# A minibinder against a ferric iron ABC transporter

The target is a ferric iron ABC transporter from Pseudomonadota.

Target sequence: MDEPFSALDTGLRAATRKATADLLAQAGVASILVTHDQNEALSFASQVAVMRQGRFAQVGTPYEVYSRPVDEETALFLGDALVLPAELRGGRARCAIGEISTDDPHAVGQGRVMLRPEQLVISPSPADGQPLTVRDVDFSGHLSTLTLAMPGQGEPLIVKTVSRQLWRPGAAVRIEVVGEARVFAR

Starting binder: SLEEAELNERRGFIREMIRKYQNGEAGNEFNYALPNTSAERVMRVLSEFSDENEFEPVDDELISVKVR

Every structure and effect described here comes from a prediction model, with no binding measured at the bench.

## Strand 3 and the outlying positions

We begin with E61R+I63M in the binder, and computed binding is essentially unchanged. Glu61 forms a salt bridge with the target's Arg17, and Ile63 pairs its backbone with target Ile32. With the mutations the pose shifts: Arg61 and Met63 make backbone hydrogen bonds to target Met51 and Ala49, while the binder's Asn31 and Tyr32 lose some of theirs. This looks like an even trade, so the starting binder remains our parent sequence.

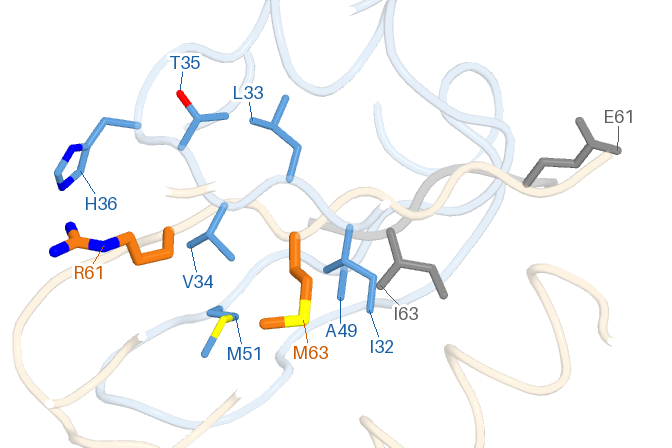
E61R+I63M near target Ile32, Val34, Ala49 and Met51, with the old binder laid onto the new pose; old side chains are gray, new ones orange and target residues blue. Here and below, any dashes link polar atoms that lie close in one sampled model; the text counts only contacts that most of the models share.

The next design, T37V, is a poorer predicted binder. The binder's Thr37 only grazes target Val34 and His36, yet swapping its hydroxyl for a methyl leaves the model unsure of the pose. Such light contacts don't explain the result.

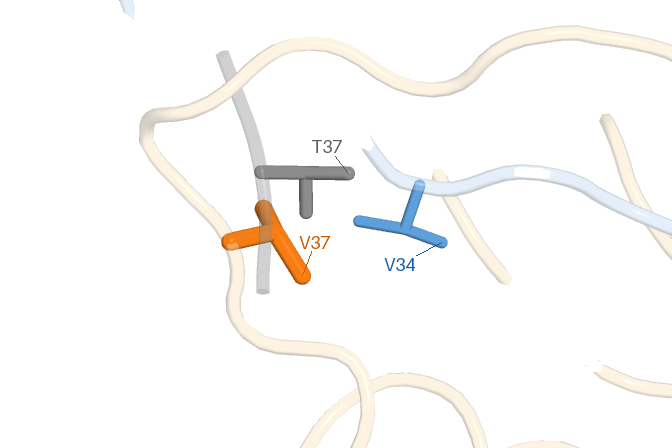
T37V beside target Val34.

N28L+I63A underperforms in silico. In the parent, loop residue Asn28 rests against target Gly28, and Ile63 holds the target through its backbone. Alanine favors strands less than isoleucine does, which might matter, but no reliable complex emerges and we can't separate the mutations.

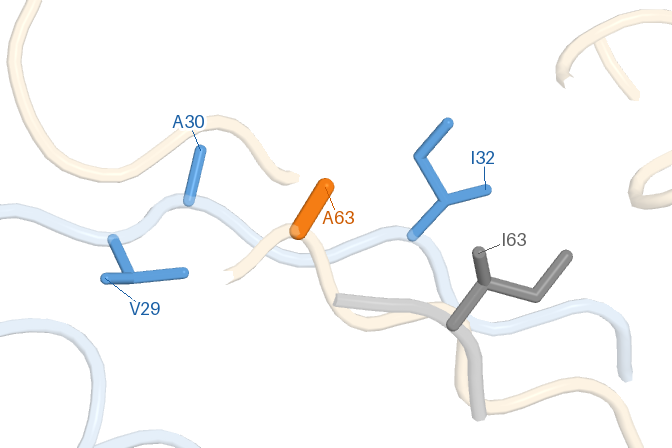
I63A overlaid on the parent pose, near target Val29, Ala30 and Ile32.

With E6L+I63V, computed binding goes down. Glu6, on the binder's first helix, just brushes target Gln53 and Gly54, and valine at 63 should still suit a strand. The pose becomes uncertain, and the old contacts point to neither mutation.

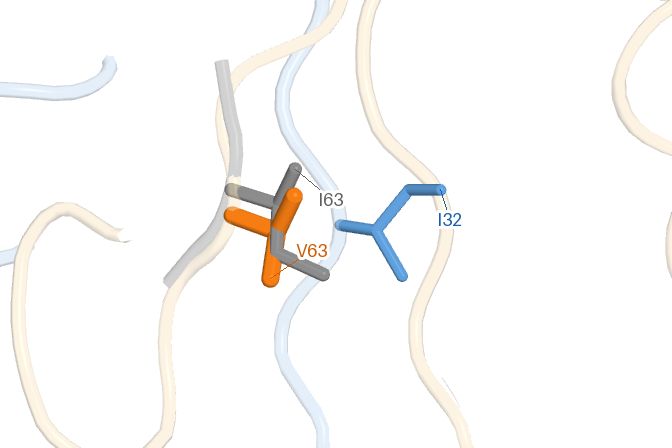
I63V beside target Ile32.

## Strand 1 and its flanking loops

Y32N gives weaker predicted binding. The binder's Tyr32 pairs its backbone with target Ser31 and Leu33 and packs against target Gln47. Asparagine is smaller and a poorer strand former, so the ring may be supporting that pairing. Without it, the model finds no convincing placement.

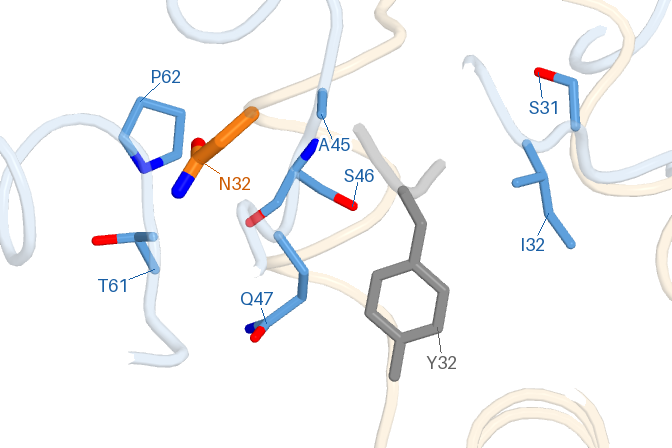
Y32N overlaid on the parent pose, near target Ser31, Ile32 and Gln47.

Now take E29F, which is a poorer predicted binder. Glu29 lies in the binder loop leading into strand 1, at the fringe of target Ala25 and Ser46. An aromatic ring might find little to bury itself against here, though with the pose unresolved that is a guess.

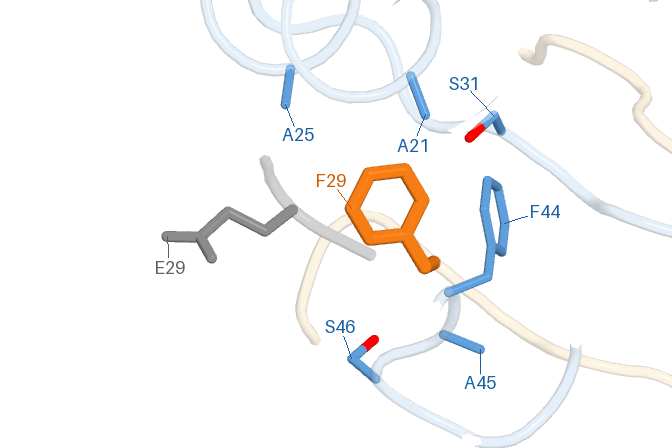
E29F overlaid on the parent pose, near target Ala25, Phe44 and Ser46.

A33M lowers computed binding. The binder's Ala33 tucks its methyl against target Ala41 while its backbone pairs with target Gln47 and Ala49. The design has no trustworthy pose, and I infer that this arrangement leaves little room for a long side chain.

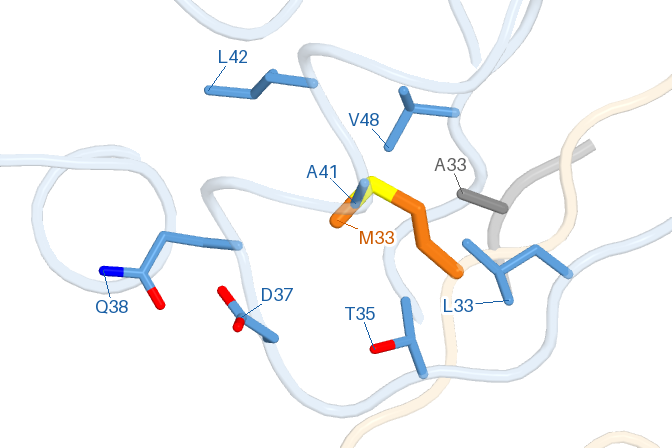
A33M overlaid on the parent pose, near target Leu33, Ala41 and Val48.

F13I+A33V underperforms in silico, and its placement is uncertain. Phe13, on the binder's first helix, covers a hydrophobic patch formed by target Ala49, Phe56 and Val59. Isoleucine may cover it less well, or valine may crowd position 33. This design can't tell us which.

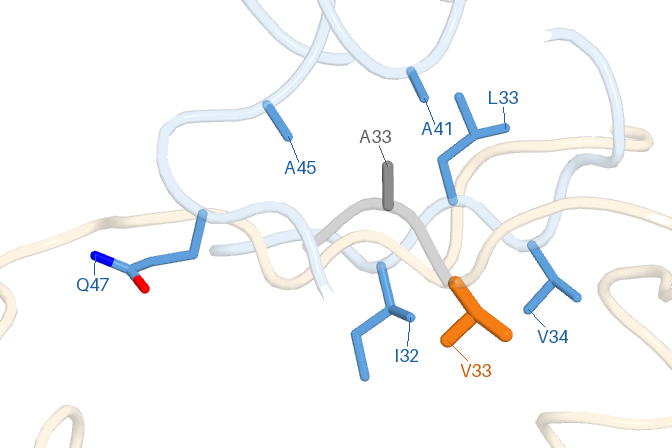
A33V overlaid on the parent pose, near target Leu33, Ala41 and Gln47.

For N31Q+N36Q, predicted binding is weaker. The binder's Asn31 hydrogen-bonds to target Ser31 and packs against target Phe44 and Ala45, while Asn36 bonds to the backbone of target Met51. Glutamine keeps the amide but moves it outward, which could spoil either fit. The model settles on no clear arrangement.

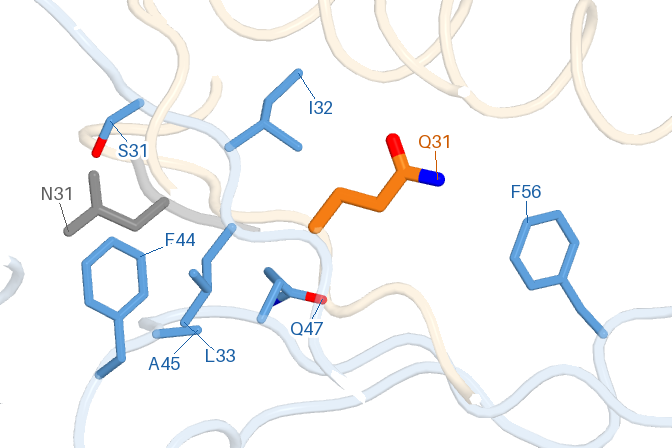
N31Q overlaid on the parent pose, near target Ser31, Phe44 and Ala45.

A33Q+V65A leaves computed binding about level, but in a different pose. The binder's Val65 originally pairs with target Ala30 and packs against target Ile32. Ala65 instead pairs with target Ser46 and Gln47, and Gln33 moves over to target Leu24 and Val29. A larger residue is thus tolerated at 33, but here it no longer occupies alanine's site. We keep the parent.

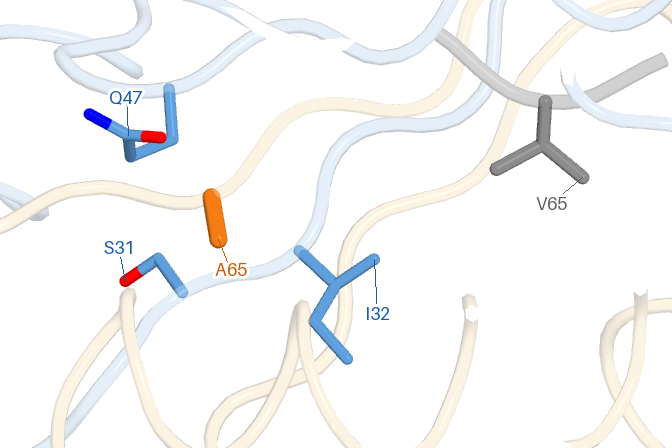
V65A near target Ser31, Ile32 and Gln47, with the old binder laid onto the new pose.

N36S is a poorer predicted binder, with no dependable pose. Besides bonding to target Met51, the binder's Asn36 leans on target Phe77, and serine may be too short to do both. Together with the glutamine design, this suggests that asparagine's reach matters.

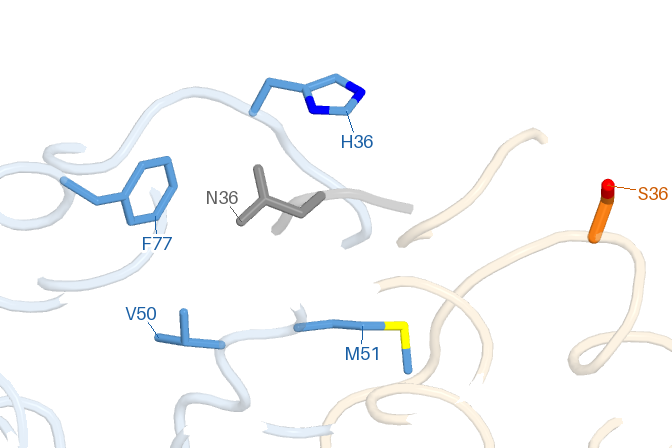
N36S overlaid on the parent pose, near target Met51 and Phe77.

## Strand 3 and the helices

With E61W+V65L, computed binding goes down and the complex is poorly defined. Tryptophan can't form Glu61's salt bridge to target Arg17, and leucine adds bulk beside target Ala30 and Ile32. The earlier Arg61 design gave up that bridge and held level in a shifted pose, so charge alone is an incomplete explanation.

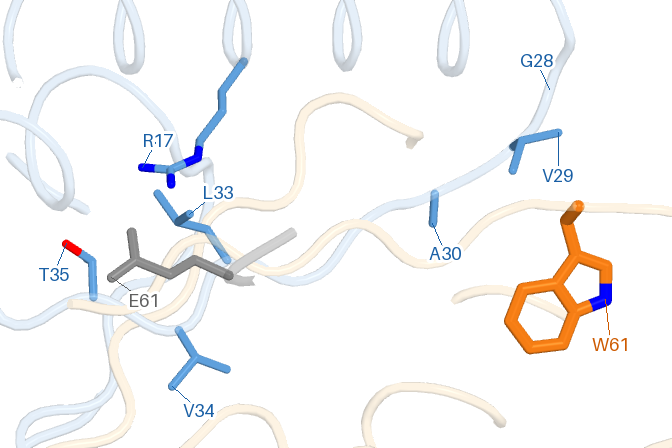
E61W overlaid on the parent pose, near target Arg17, Leu33 and Val34.

L2H+L62Y underperforms in silico. The binder's Leu2 has no consistent partner, whereas Leu62 nestles among target Arg17, Thr20, Leu33 and Phe44. Tyrosine could be too large for that site, but the pose is doubtful and the histidine may also contribute.

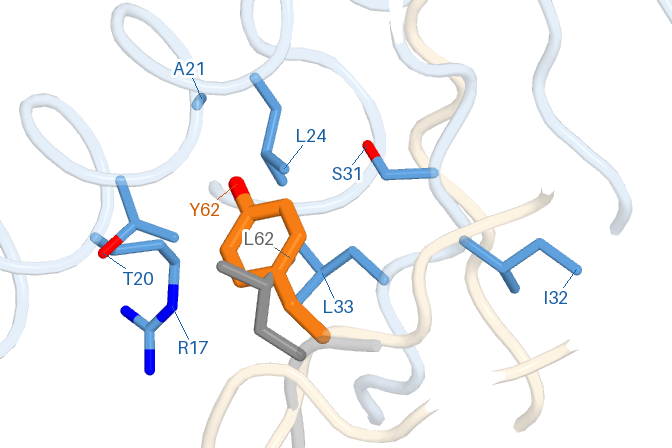
L62Y among target Arg17, Thr20, Leu24 and Leu33.

L46I weakens predicted binding and leaves the placement unclear. Leu46, in the binder's second helix, hardly reaches target Ile32, so contacts offer little explanation. Isoleucine branches close to the backbone and may disturb the binder's own helix.

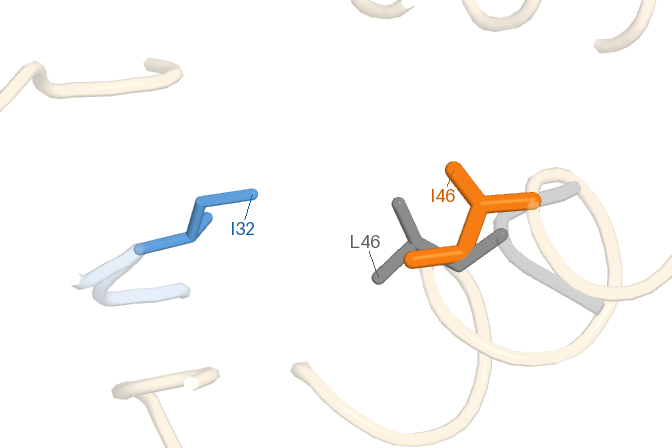
L46I overlaid on the parent pose, near target Ile32.

## Helix 1 and the ends of strand 1

A5L+F30R outperforms the parent in silico by a wide margin. The binder's Ala5 has no steady contact, but Leu5 reaches target Gly54. Arg30 keeps Phe30's backbone pairing with target Ser31, packs against target Ala25 and adds a backbone hydrogen bond to target Ser46.

Elsewhere, the binder's Leu2 and Glu6 settle against target Gln53 and Met51, and Asn31 gains a hydrogen bond to target Asp22 while losing one to Ser31. A little packing is also lost at the binder's Val42 and Leu62. Leucine plausibly helps seat the helix, and arginine may suit a partly exposed loop, but neither is tested alone. This becomes the parent sequence.

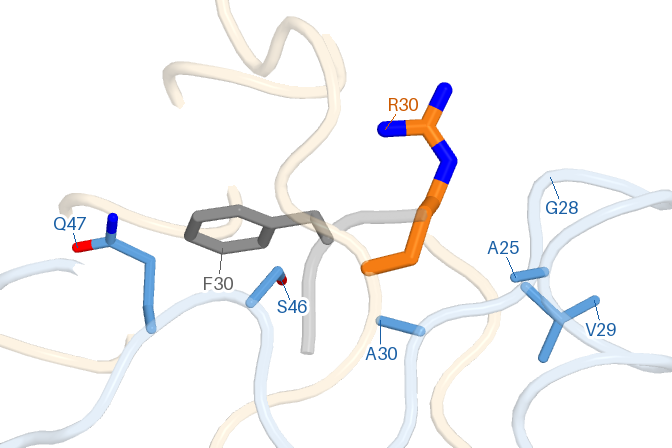
F30R near target Ala25, Gly28 and Ser46.

Against this parent, E6I+Y32H is a far poorer predicted binder, with no credible pose. The binder's Glu6 now packs against target Met51 and Gly54, and Tyr32 against target Ala30, Ile32 and Gln47. Both positions have fared badly when mutated before, although only Tyr32 was changed on its own.

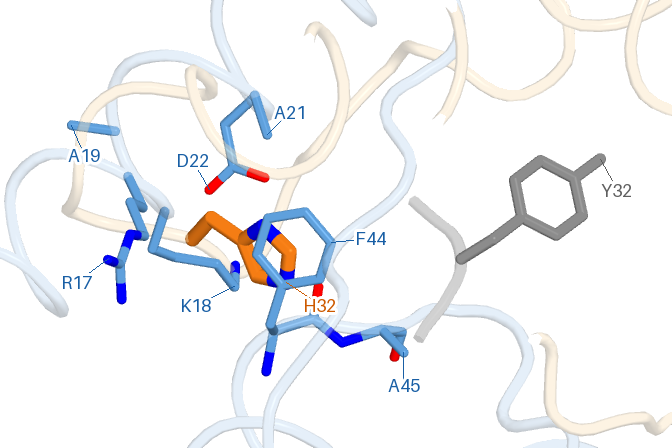
Y32H overlaid on the parent pose, near target Ala21, Asp22 and Phe44.

With P35M, computed binding goes up. The binder's Pro35, at the end of strand 1, packs only against target Phe77. Met35 keeps that contact, reaches target His36, Gln38, Ala41 and Val50, and pairs its backbone with target Ala49 and Met51. The binder's Leu34 also gains a backbone bond to target Thr35.

Proline has no backbone NH to donate, so methionine probably helps both by extending the strand pairing and by filling the neighboring pocket. We carry P35M into the parent sequence.

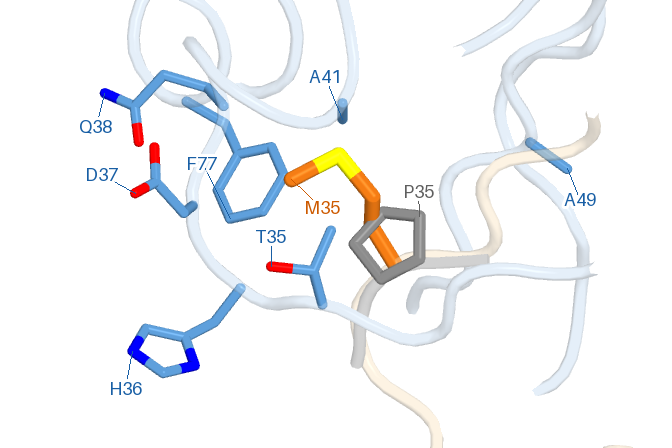
P35M among target His36, Gln38, Ala41, Ala49 and Phe77.

N28Q makes no appreciable difference to predicted binding. The binder's Asn28 now makes a backbone hydrogen bond to target Ser46, which Gln28 only skims. That bond seems to matter little, and the parent stays.

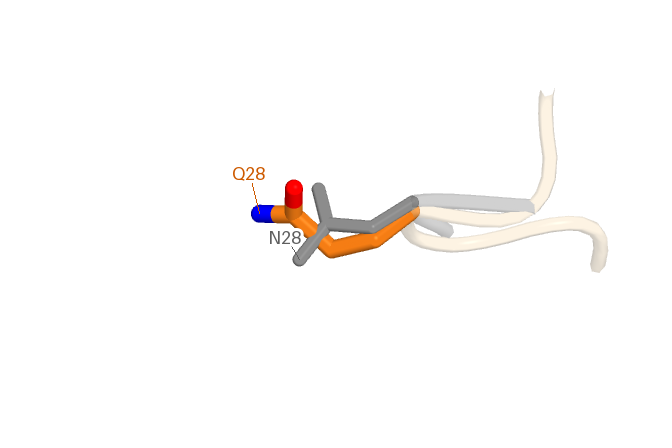
N28Q, with no target residue close enough to be drawn.

## What the target wants from a binder

The best design carries A5L+F30R+P35M and is a far better predicted binder than the start, with a confidently modelled interface.

Final binder: SLEELELNERRGFIREMIRKYQNGEAGNERNYALMNTSAERVMRVLSEFSDENEFEPVDDELISVKVR

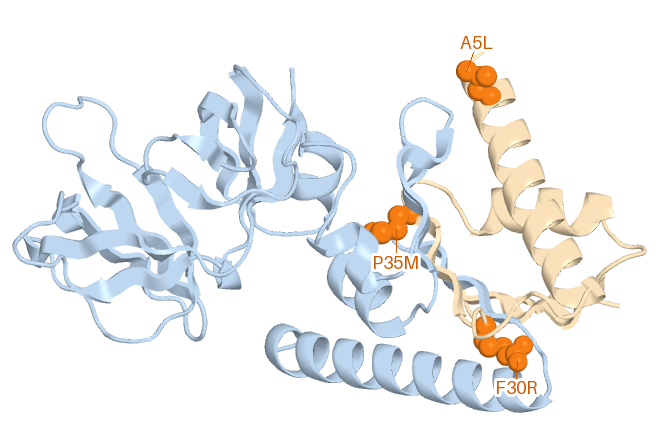
The final complex, with the target pale blue, the binder pale orange and side chains that differ from the start as orange spheres.

Above all, the predictions favor strand pairing. Binder residues 30 to 35 bond to the target's backbone along Ser31 to Thr35 and Ser46 to Met51. They do best with a long, flexible residue such as arginine at 30, asparagine at 31, tyrosine at 32, a small alanine at 33 and methionine at 35, followed by asparagine at 36.

Around that core, the favored design lays hydrophobic Leu5, Phe13 and Met17 from helix 1 against target Gly54, Phe56 and Ile32, respectively. The binder's Leu62 packs against target Leu33 and Phe44, with Ile63 and Val65 continuing the backbone pairing. Acidic binder residues at 59 to 61 meet target Arg13 and Arg17.

The predictions argue against proline at 35, extra bulk at 33 in this pose, smaller polar residues at 32 and a shorter side chain at 36. They also discourage assuming that a lightly contacting position is free to change, since E29F, T37V and L46I each lower computed binding.